# A two-helix minibinder on a Streptomyces integrase

The binder covered a largely helical surface of a tyrosine-type recombinase/integrase from Streptomyces, where hydrophobic side chains lay among polar groups and exposed loop backbone.

Target sequence: MFTLVADLMTGCGMRNGEAAAVNLNNVVADDVYRIAEQVNQTTREYGRLKHRKASEYRDVPLPASGRHTIEQYADTHGTIDGYLLRHPTDPAKTFPYYAIHNQWRRIKKAGEVEIPKGMVIFGFRHFFASNCLTHNIPITDVAEWMGHRSVDITFKVYRHLMPGSIGRAAKVLDVDLAS

Starting binder, 73 residues: GMSSAELQELLRRLQEVSKEFQKELRDYINRERRGDGDDDESDKRLARVVELFHEEVRLQKEVIRELMEIAEQ

The binder's first helix lay along the target's E112–P116 loop and reached V157. Its second ran from target H160 and L161, across the helix bearing F127 and S130, to F2 and I107. All structures and changes in binding described here were computed, not measured. Each mutant was compared with the parent, the best design up to that point.

## Q60N

The modelled interface improved with Q60N, which became the parent. This second-helix amide packed against target F127 before and after shortening. Elsewhere, binder S4 gained a hydrogen bond to the target's G111 backbone, binder L11 and F53 gained packing, and binder E72 lost its bond to target T3. The shorter side chain may have let the helices settle more closely.

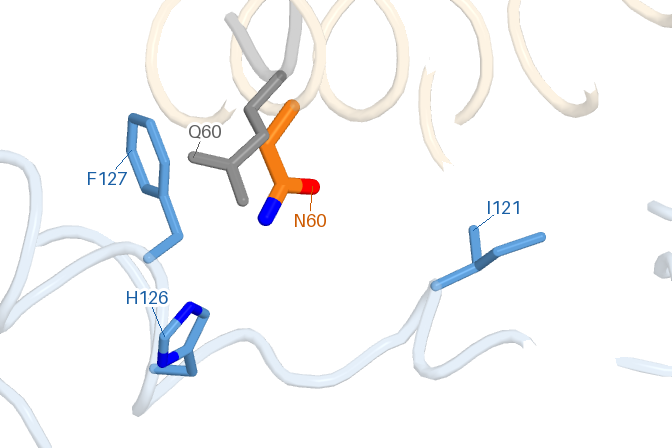
Q60N beside target I121, H126 and F127, with the old side chain gray, the new orange and target residues blue. The close-ups each come from a single predicted structure, whose polar contacts are dashed; only those that persist from model to model count as bonds in the text.

## L11W

L11W was predicted to be severely damaging and was discarded. The first-helix leucine had rested on target V113; with tryptophan, no reliable binding pose emerged. The bulky indole probably could not fit against the loop.

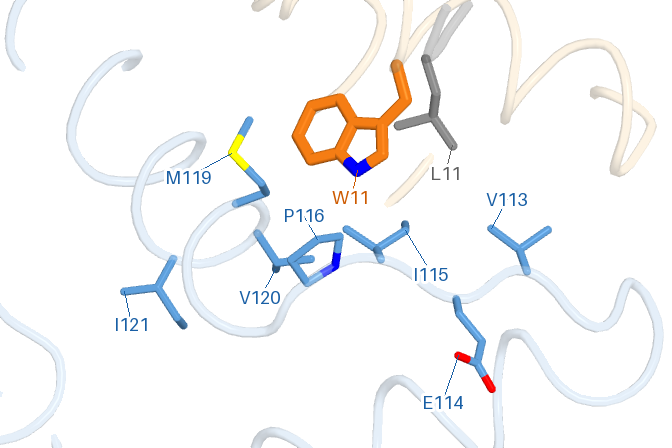
L11W with target V113–P116 and M119–I121.

## E56V

Swapping E56 for valine was predicted to diminish binding sharply, so the parent stayed. The second-helix glutamate had hydrogen-bonded to target H126, whereas valine, short and nonpolar, made no lasting target contact. Binder Q15 also left target M119.

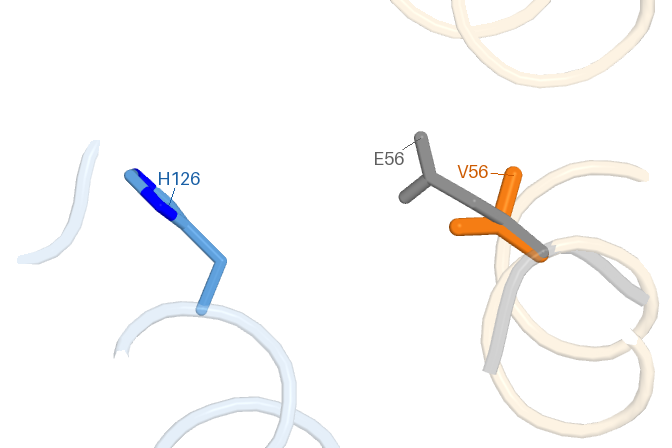
E56V beside target H126.

## S4P and F53H

The modelled interface deteriorated with S4P and F53H together, and neither was kept. Proline, early in the first helix, still touched target E112 but lost the bond to G111. Histidine, in the second helix, retained target S130 and L161 and reached Y158, but gave up L133 and T134. A polar ring may suit this greasy patch poorly, although the two swaps were not separated.

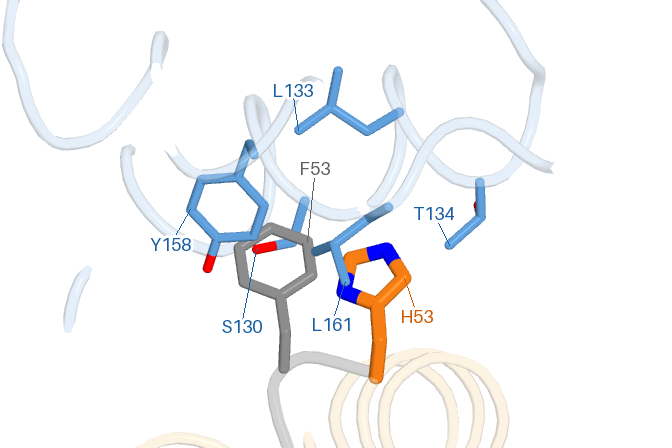
F53H among target S130, L133, T134, Y158 and L161.

## K61R

K61R was predicted to be tolerated but no better, and lysine stayed. Both second-helix side chains packed on target F127, and arginine added a hydrogen bond to N131. That bond may only have replaced one to water.

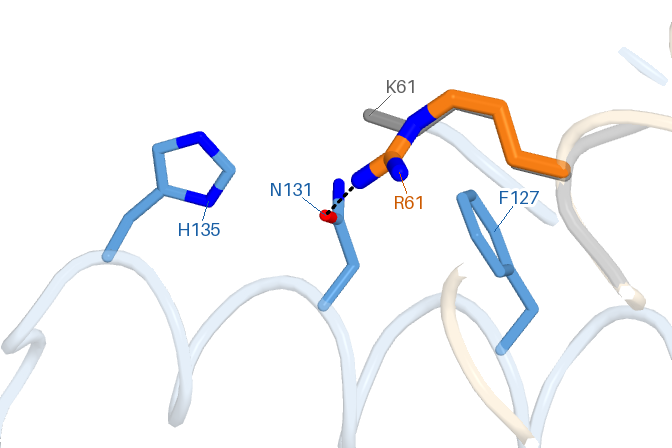
K61R near target F127, N131 and H135.

## L46N

L46N left predicted binding about the same and was not adopted. The second-helix leucine had lain against target V157 and H160, while asparagine only grazed H160 and P163. Binder E72 regained its bond to target T3. The leucine's packing appeared dispensable.

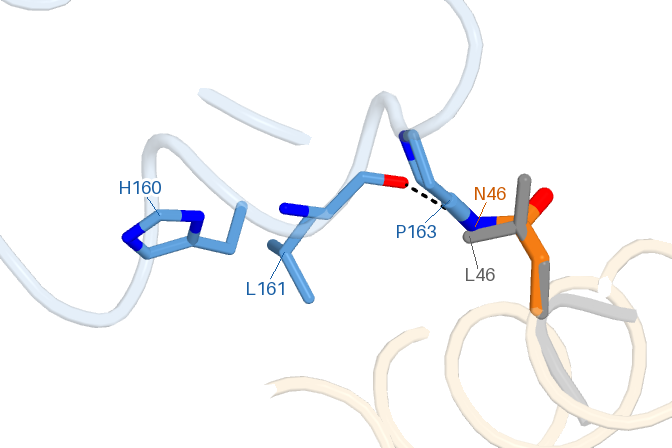
L46N near target H160, L161 and P163, with the old binder laid onto the new pose.

## L25Y

The L25Y mutant was expected to be a stronger binder and became the parent. The first-helix leucine had touched only target V157. Tyrosine kept that contact, extended to I153 and hydrogen-bonded to the T154 backbone, while binder H54 gained a bond to the target's L161 backbone. A ring with a polar tip plausibly suited a loop offering both hydrophobic surface and exposed backbone.

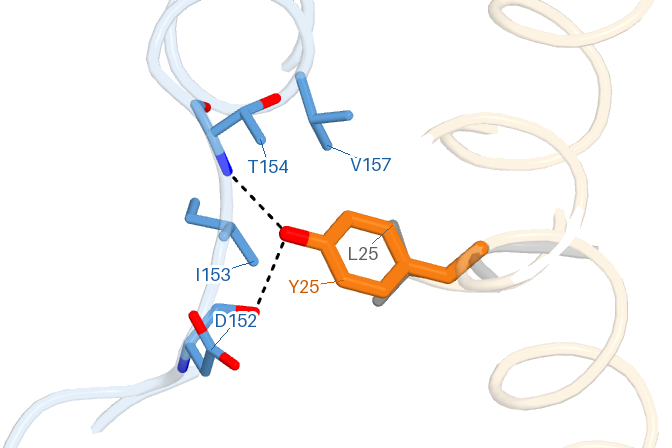
L25Y with target D152, I153, T154 and V157.

## Q15E and V57H

Together, Q15E and V57H were predicted to boost binding, and both were carried forward. First-helix position 15 stayed against target P116. In the second helix, histidine preserved valine's packing on target S130, N131 and T134, added F127 and hydrogen-bonded to S130. Neighboring contacts shifted, with binder N60 leaving F127. Histidine seems well matched to this partly polar patch, but neither swap was tested alone.

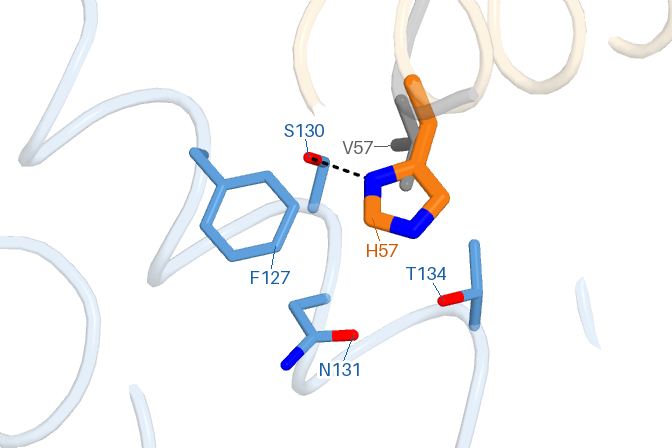
V57H among target F127, S130, N131 and T134.

## F53M and N60L

The modelled interface deteriorated greatly with F53M and N60L, and the pair was dropped. Methionine retained target I153 and L161 but lost the ring's contacts with S130, L133 and T134. In this parent, binder N60 hydrogen-bonded to the target's G123 backbone; leucine instead packed on M119, H126 and F127. That added hydrophobic contact did not make up for what the pair removed.

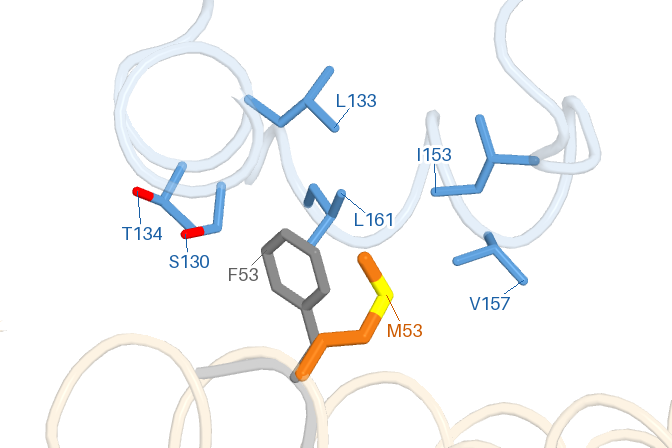
F53M with target S130, L133, T134, I153, V157 and L161.

## E32Q

E32Q was predicted to be neutral, and the parent was retained. The first-helix glutamate had formed a salt bridge with target K156, which glutamine merely brushed. Charge pairs open to solvent often contribute little, which may have been the case here.

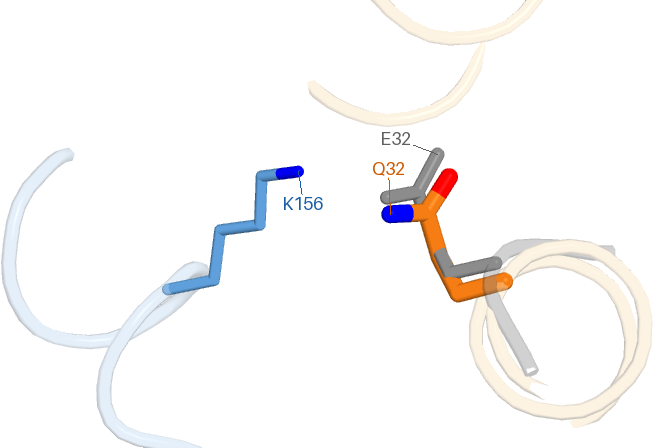
E32Q beside target K156.

## M68I

Predicted binding hardly changed with M68I, so methionine remained. Late in the second helix, it had touched target T3 and A6, while the shorter, branched isoleucine reached only A6. The T3 contact seemed to matter little.

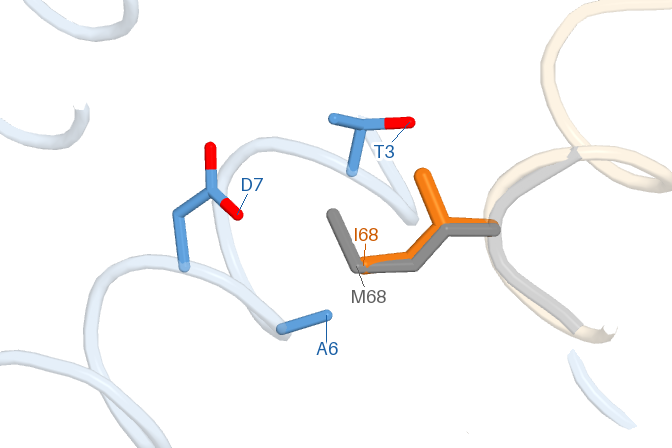
M68I near target T3, A6 and D7.

## S4A

S4A was predicted to be tolerated, without a gain, and was set aside. Alanine kept the packing on target E112 but lost the hydrogen bond to the G111 backbone. Losing that bond was therefore unlikely to explain the earlier S4P and F53H result by itself.

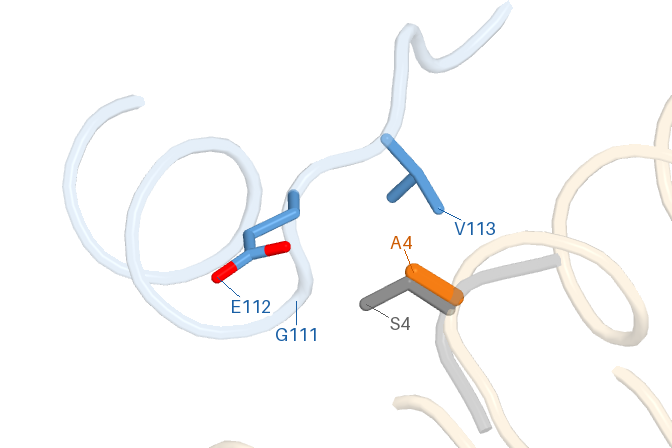
S4A beside target G111, E112 and V113.

## Y25F

The Y25F mutant was expected to be a weaker binder, and tyrosine stayed. Phenylalanine packed on target D152, I153 and V157 but had no hydroxyl to bond with the T154 backbone. Since the rings differ only by that group, the hydrogen bond probably accounted for part of tyrosine's advantage.

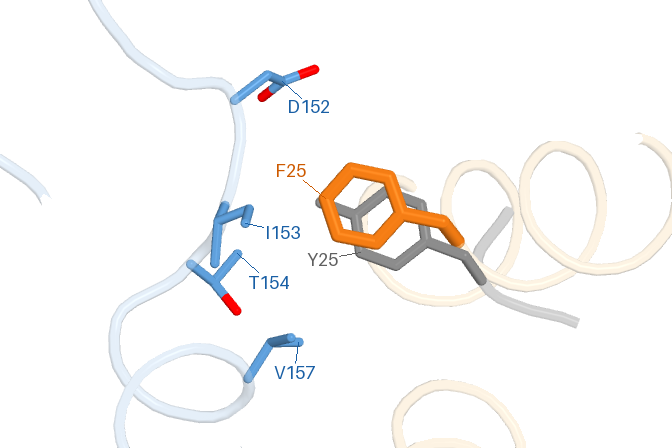
Y25F with target D152, I153, T154 and V157.

## E51A

The modelled interface was essentially unchanged by E51A, which was not kept. Neither side chain at this second-helix position touched the target consistently, so there was presumably little to gain or lose.

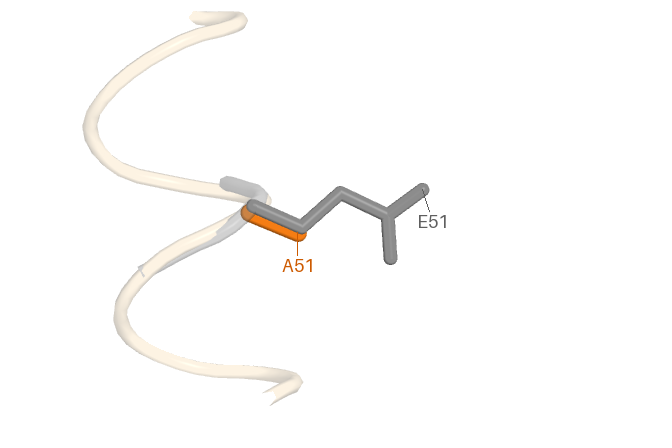
E51A, with no target residue close enough to be drawn.

## A71G

A71G made no clear difference to predicted binding, and alanine was retained. Near the end of the second helix, glycine preserved the backbone hydrogen bond to target R106 but lost the packing on F2. Binder L67 picked up F2, perhaps compensating.

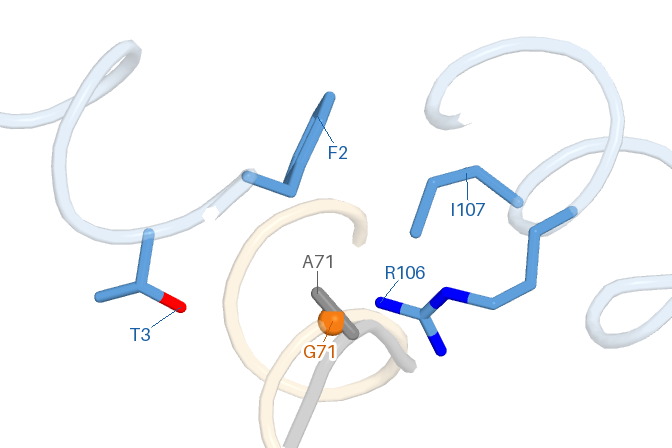
A71G near target F2, T3, R106 and I107.

## F53M

On its own, F53M was predicted to be damaging and was rejected. Phenylalanine had spanned target S130, L133, T134, I153 and L161, whereas methionine held only L161. A flexible chain apparently could not replace the broad ring. The loss was smaller than with F53M and N60L together, suggesting that N60L had done additional harm.

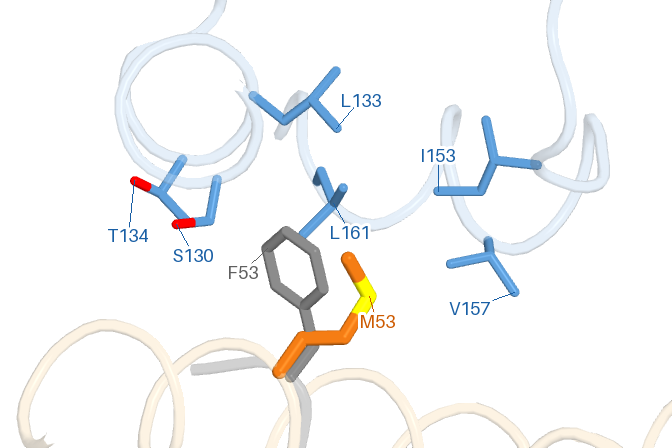
F53M among target S130, L133, T134, I153, V157 and L161.

## E56L

E56L was predicted to diminish binding greatly, leaving the parent in place. Leucine still packed on target H126 but could not hydrogen-bond to it, and binder V63 and I64 lost contact with target M119. Valine had fared similarly, so the polar interaction, more than simple contact, was probably what counted.

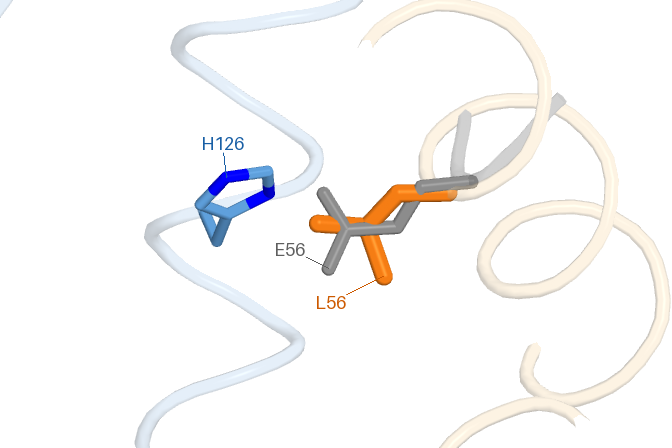
E56L beside target H126.

## The resulting design

The best design carried Q15E, L25Y, V57H and Q60N. Its interface was modelled with confidence, and it was expected to be a much stronger binder than the start.

Final binder: GMSSAELQELLRRLEEVSKEFQKEYRDYINRERRGDGDDDESDKRLARVVELFHEEHRLNKEVIRELMEIAEQ

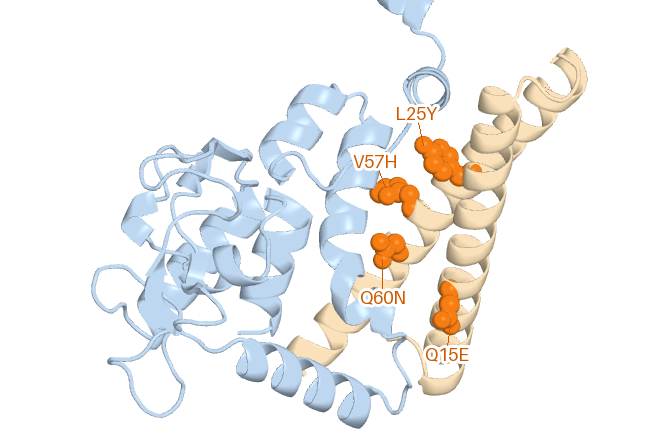
The final complex, with the target pale blue, the binder pale orange and side chains differing from the start as orange spheres.

## What this target wants from a binder

The predictions favored a hydrophobic interface with well-placed polar partners. On the binder's second helix, that meant phenylalanine at 53 over target L133, I153 and L161, glutamate at 56 to bond with H126, and asparagine at 60 near the G123 backbone. Histidine at 57, bonding to target S130, was favored in combination with glutamate at 15. On the first helix, the preferred residues were tyrosine at 25, reaching the target's T154 backbone, and leucine at 11 against V113.

The predictions argued against tryptophan at binder position 11, aliphatic side chains at 56, methionine at 53 and removal of the hydroxyl at 25. Histidine at 53, proline at 4 and leucine at 60 appeared only in unfavorable pairs. Positions 32, 46, 51, 61, 68 and 71 tolerated the swaps tried, as did position 4 with alanine, so a visible contact was not always one that predicted binding depended on.